Side-chain substitutions in an antibody Fv against a transferrin-binding protein B barrel domain

The target is a transferrin-binding protein B C-lobe/N-lobe beta barrel domain-containing protein from Hyphomicrobiales, or one domain of it: MPTLTLKAQAGTFTGTWVYRSFGVSASPKDTLAKLALGLNELSLMEQGGKIAGKRTGQGVSYDLVGNSFYAAKQGASLRLHGTATIGGKAYNYDYFGYLMPSWGVGGNEPDTILGTVLRSDPANPSNAPLIASFAATREAAK

The starting Fv is: VH: QVQLVQSGAEVKKPGASVKVSCKAFGYTFTDYDIHWVRQAPGQGLEWVGWISTDRGVANYAQKFQGRVTMTRDTSISTAYMELSRLRSDDTAVYYCARPSEGGYGLAIWGQGTMVTVSS VL: DIQMTQSPSSVSASVGDRVTIACRASESVFYQLNWYQQRPGKAPQLLIYAASSLQSGVPSRFSGSGSGTDFTLTINSLQPEDFATYYCQQFHPAPATFGGGTKLEIK

Here is the predicted structure of the unmutated complex.
Amino acid sequence: MPTLTLKAQAGTFTGTWVYRSFGVSASPKDTLAKLALGLNELSLMEQGGKIAGKRTGQGVSYDLVGNSFYAAKQGASLRLHGTATIGGKAYNYDYFGYLMPSWGVGGNEPDTILGTVLRSDPANPSNAPLIASFAATREAAK
Amino acid sequence: QVQLVQSGAEVKKPGASVKVSCKAFGYTFTDYDIHWVRQAPGQGLEWVGWISTDRGVANYAQKFQGRVTMTRDTSISTAYMELSRLRSDDTAVYYCARPSEGGYGLAIWGQGTMVTVSS
Amino acid sequence: DIQMTQSPSSVSASVGDRVTIACRASESVFYQLNWYQQRPGKAPQLLIYAASSLQSGVPSRFSGSGSGTDFTLTINSLQPEDFATYYCQQFHPAPATFGGGTKLEIK
């Protein structure tokens, strides 16, 4: 078995990522298509342990702010808060993600962030909480 | 058999309002947004706006802001688009449409509703 | 608003030909570009979503490519039913915007 390799360092999260998310099923009747929340552009700029960015797609753009975290043997992770206003209502999301370790044997293994996204909305209590998984794969530089 | 069925053709005078309905069949109405797209005779497609059917929240193209209202009634799986202060250049076929499973392109379209605005 | 420019506005072709239709966005729409076919008197039908993904039930002679600002719809080996108008559409940010259409006519 190849050795698991972590190559994360400061600035790792900067770039454009192909973001996808899927809702967490509360019913065995839920289909994958019902749970899929779409394809989005995730654009991140990391500087000095801080991240700013946007998640954009399907007519919505979220402003993202948060932090990266690096540990020598635990790798890289991020925590982001995203906000948007849609039809006069505020939407708030929190993201918790980790850079996926490389196996060292996949020749075309783009960087991938795996994590959880939560919809929390303390300013608008009528919104139901939502928990989803997300994956974001780095778009190749041109 | 997933489908969207729209209300019938309308003839209106300038300054009036029109309300077009779009009834959903064969799927859970609140799982998908409803988009409205219009097409003037001999012209291309123009996006009017969309409504989140589960929340009732709408977004409109800037051109229609202040003149269009999108609503829905979840009890009868029906979306509505109302356009006020009609002008002759509002003459068009008005379509409702729903995204595909996965939420990408507009995969399901209503048959269209012709709205004619003439003096 | 993001403006979508299609070219050509019309094309004349024969059954069996290969046709390419271009769509350019005024700013990046990432991969969030759809293609529609509209036959006369009918509602549009989705062909391609997310730039290159083929909608279920669409023949494999249709393909899409591109990202960012430049996109292409290709029809290999035209069939009689392919003579229609084609629209590109972005929905990266709101509002969704359509290209002006490309009418494909029999030569």

Binder residues carry the label VH or VL, and all others belong to the target. Numbering runs sequentially along each chain and follows no antibody scheme. All structures and binding effects here are computed, not measured.

The site consists largely of strands and loops. VL meets the target around V18, L39 to E41, T56 to G59 and E139. The third loop of VH reaches A33, G38, L39 and Q58, while its second loop lies against I86, K89 and Y91. Each design is made from the running best, initially the starting Fv.

The first design, H to T at VL position 92, is predicted to bind far worse than the running best. The histidine hydrogen-bonds to E41, rests against E41 and T56, and pairs its backbone with that of G59. The threonine variant cannot be placed reliably, so the loss of these contacts is only a plausible explanation.

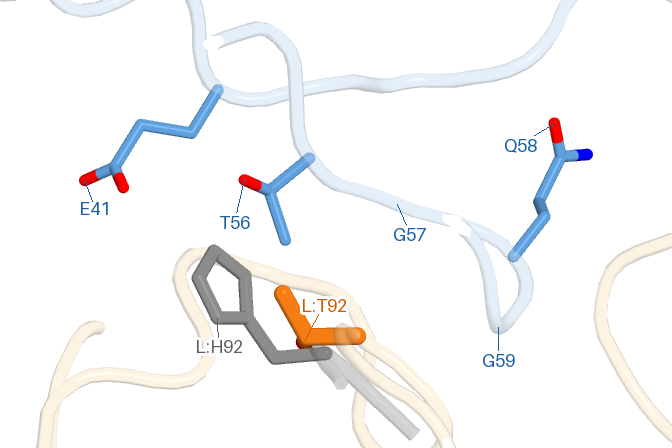
H to T at VL 92, with the old side chain gray, the new one orange, and target residues including E41, T56 and G59 blue. These views use one predicted model apiece and draw its polar contacts as dashes; some don't hold up in repeat predictions, and the text doesn't count them.

For E to V at VH position 101, predicted affinity shows no real departure from the running best. Both side chains lie against A33 in a target helix, which suggests that this contact does not need a negative charge.

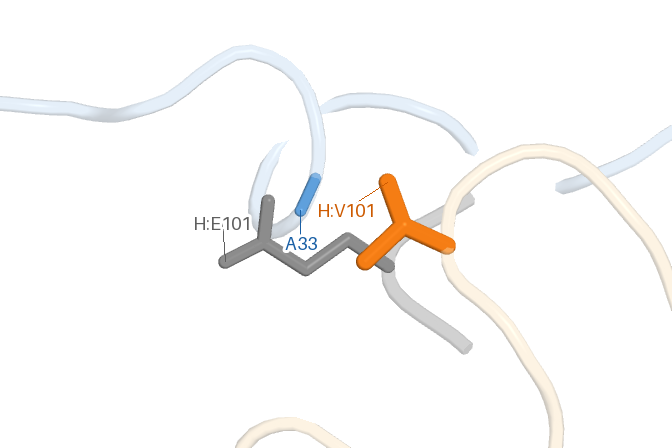
E to V at VH 101, with target A33.

With R to A at VH position 55, the binder is modelled as on par with the running best. Arginine leans on Y91 and N127 and hydrogen-bonds to the latter, but brings its positive charge close to R119. Alanine only grazes K89. Relief from repulsion may offset the lost contacts.

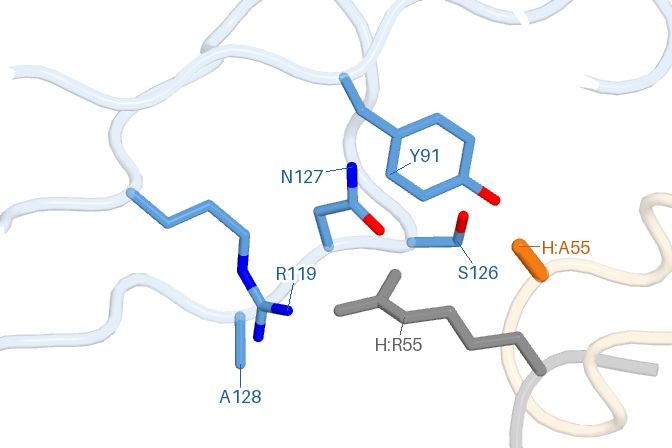
R to A at VH 55, with target Y91, R119 and N127.

Computationally, the binder carrying Y to H at VL position 31 compares very unfavorably with the running best. Tyrosine lies against E139 and hydrogen-bonds to it. The shorter histidine may fail to reach this partner, although the variant yields no dependable structure in which to check.

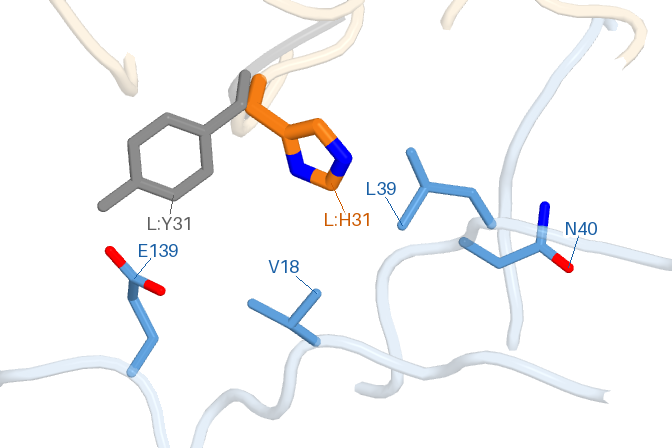
Y to H at VL 31, with target V18, L39, N40 and E139.

P to H at VL position 93 is expected to make the Fv a tighter binder than the running best. Both residues only brush T56 and G59, and elsewhere VH R55 loses its packing against N127, so the contacts do not explain the gain. The substitution is carried forward.

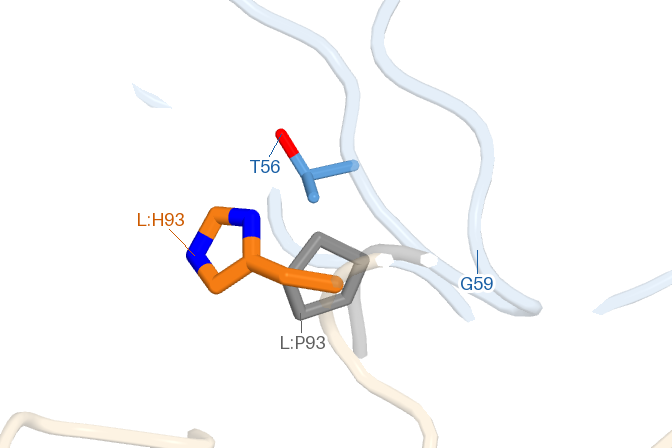
P to H at VL 93, with target T56 and G59.

Bearing V to I at VH position 57, the binder is predicted to hold the target with about the same strength. Valine contacts I86 and K89. The larger isoleucine adds G87 and Y91, and VH R55 regains N127, yet the extra contact brings no evident benefit. Valine stays.

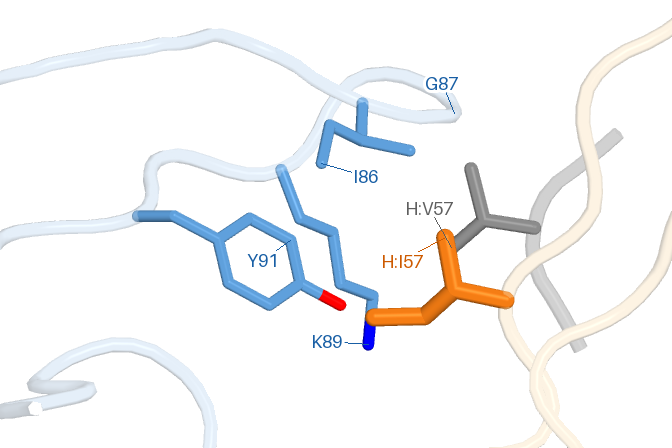
V to I at VH 57, with target I86, G87, K89 and Y91.

Relative to the running best, the design with E to D at VH position 101 is computed to bind about the same. Glutamate now only skims A33 and K34, whereas aspartate settles against both with the same charge on a shorter chain. Closer packing at this helix seems to count for little, and glutamate stays.

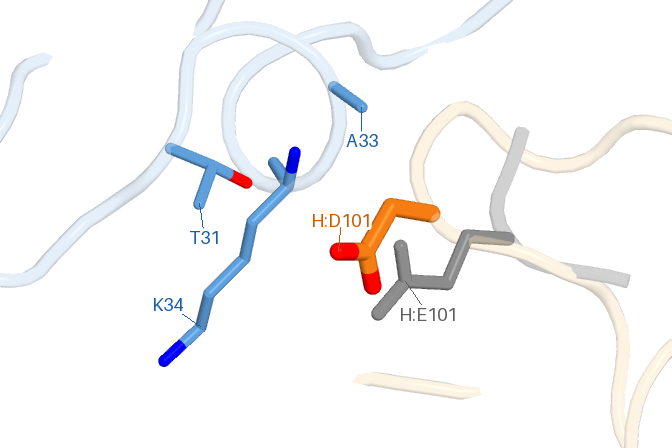
E to D at VH 101, with target T31, A33 and K34.

For V to M at VH position 57 together with F to L at VL position 91, predicted affinity declines steeply from the running best. Methionine keeps K89 but trades I86 for Y91. Phenylalanine has packing and backbone hydrogen bonds with both Q58 and G59, while leucine retains only those with Q58. A new salt bridge from VH D54 to R119 and a backbone bond from VL A94 to G59 do not rescue the design. Either substitution could be responsible, and neither is kept.

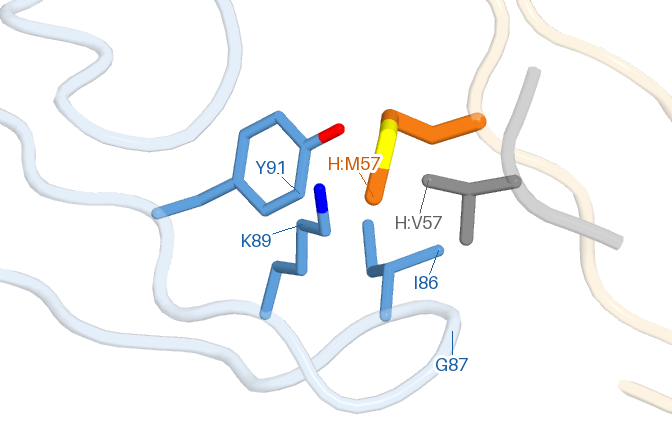
V to M at VH 57, with target I86, G87, K89 and Y91.

With F to N at VL position 30 and Y to A at VL position 31, the binder is predicted to be much looser than the running best. Phenylalanine spreads over V18, L39, N40 and E41, and tyrosine bonds to E139. The variant's placement is uncertain. Removing both rings presumably strips a broad contact from the target's strands, though their separate shares are unknown.

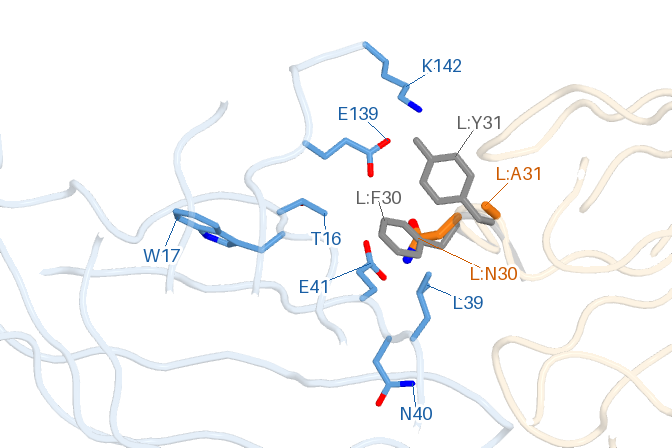
F to N at VL 30 and Y to A at VL 31, laid onto the earlier design's pose, with target L39, N40, E41 and E139.

In the computation, the binder carrying S to I at VH position 52 and Q to N at VL position 32 compares favorably with the running best. Serine has no consistent partner, whereas isoleucine makes a hydrophobic contact with I86. The shorter VL amide moves its hydrogen bond from the L39 backbone to Q58, and VL H92 stops packing against E41 while still bonding to it. The credit cannot be divided, and both substitutions are carried forward.

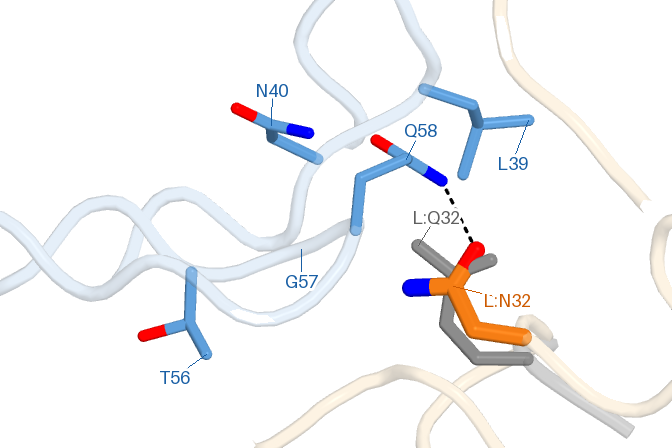
Q to N at VL 32, with target L39, N40 and Q58.

H to S at VL position 92 is expected to make the Fv a far looser binder than the running best. Serine preserves the backbone bond with G59 but gives up the bond to E41 and the packing on T56. Although VL H93 takes up contact with T56, VL F30 loses L39 and VL N32 loses its bond to Q58. Taken with the threonine result, this suggests that a small hydroxyl side chain lacks the reach and bulk needed here.

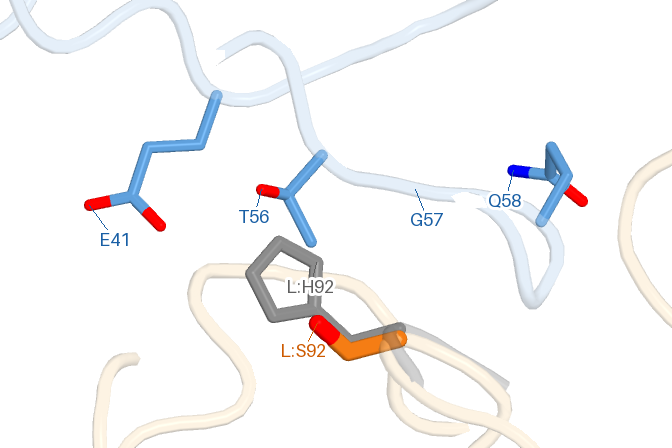
H to S at VL 92, with target E41, T56, G57 and Q58.

Bearing R to W at VH position 55 and E to M at VH position 101, the binder is expected to bind with roughly unchanged strength. Tryptophan removes the like charge near R119 and lies against that residue and Y91, while methionine exchanges K34 for L32 and A33. VH D31 gains a hydrogen bond to T31 and VH Y32 meets A33, but VL F91 loses its backbone bond with G59. Gains and losses may cancel, and neither substitution is kept.

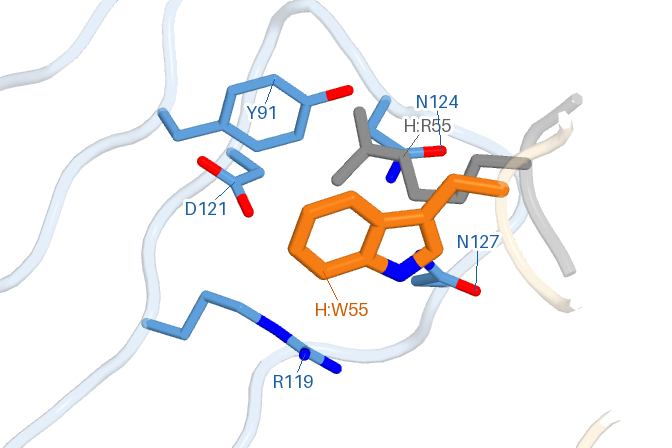
R to W at VH 55, with target Y91, R119 and N127.

Relative to the running best, the design with R to D at VH position 55 is predicted to bind better. In place of a positive charge beside R119, aspartate offers a salt bridge to K89 and a hydrogen bond to Y91. Since the alanine and tryptophan designs also remove the arginine without a gain, the new polar contacts are the likelier cause. This design becomes the running best.

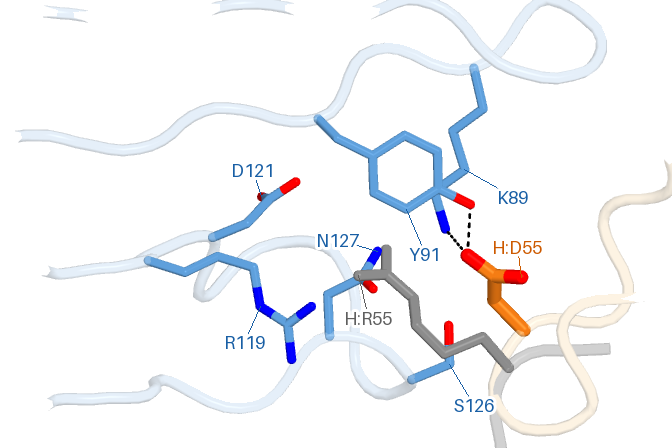
R to D at VH 55, with target K89, Y91 and R119.

For N to V at VL position 32, modelled affinity falls below that of the running best. Asparagine hydrogen-bonds to Q58, whereas the nonpolar valine makes only glancing contact with L39. The backbone of VH G103 picks up a bond to Q58, apparently without making up the difference. Asparagine stays.

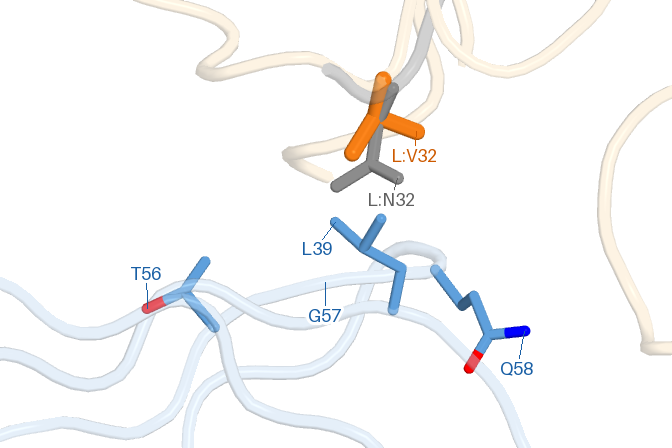
N to V at VL 32, with target L39, T56, G57 and Q58.

With G to Y at VH position 102 and F to Y at VL position 91, the binder is computed to be looser than the running best. The glycine sits lightly by A33 and A36 to G38, and its replacement reaches L32. The VL tyrosine holds Q58 but loses both packing and backbone bonding with G59. VH gains contacts at T31 and A33 while shedding others at K34, I86 and G87, which suggests that added bulk shifts the Fv. Neither substitution can be singled out, and neither is kept.

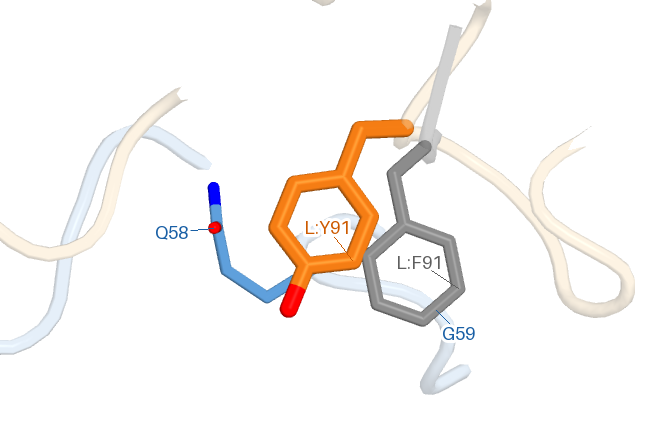
F to Y at VL 91, with target Q58 and G59.

The best design overall combines S to I at VH 52, R to D at VH 55, Q to N at VL 32 and P to H at VL 93. It is predicted to bind far better than the start, through a confidently modelled interface.

Its sequence is: VH: QVQLVQSGAEVKKPGASVKVSCKAFGYTFTDYDIHWVRQAPGQGLEWVGWIITDDGVANYAQKFQGRVTMTRDTSISTAYMELSRLRSDDTAVYYCARPSEGGYGLAIWGQGTMVTVSS VL: DIQMTQSPSSVSASVGDRVTIACRASESVFYNLNWYQQRPGKAPQLLIYAASSLQSGVPSRFSGSGSGTDFTLTINSLQPEDFATYYCQQFHHAPATFGGGTKLEIK

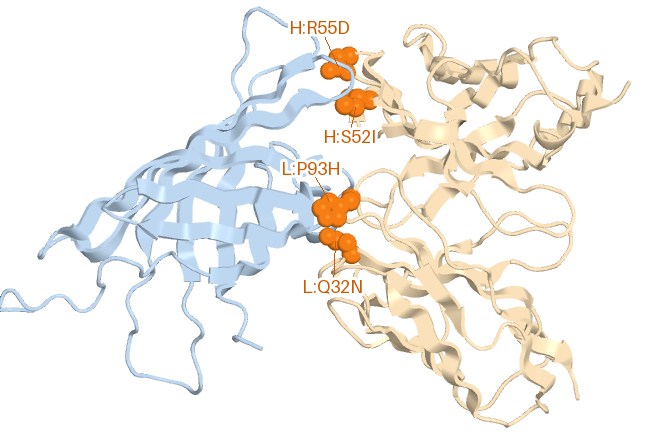
The whole final complex, with the target pale blue, the binder pale orange and the side chains that differ from the start as orange spheres.

For this target, the predictions favor a VL surface of rings and well-placed hydrogen bonds: histidine at VL 92 for E41 and T56, tyrosine at VL 31 for E139, and an amide at VL 32, where asparagine reaches Q58. Phenylalanines at VL 30, over the strands, and VL 91, against Q58 and G59, also appear worth keeping, though that evidence comes from paired substitutions. Histidine is preferred to proline at VL 93, for reasons that remain unclear.

In VH, the predictions favor aspartate at 55 facing K89 and Y91, alongside branched hydrophobic side chains at 52 and 57 against I86, although the isoleucine at 52 is never tested alone. VH 101 tolerates acidic and nonpolar residues alike. The predictions argue against shrinking VL 31 or VL 92 and against removing the amide at VL 32, and less certainly against altering VL 91 or enlarging VH 102. Added contact alone earns little predicted affinity, and matching the target's charges and hydrogen-bonding groups appears to matter more.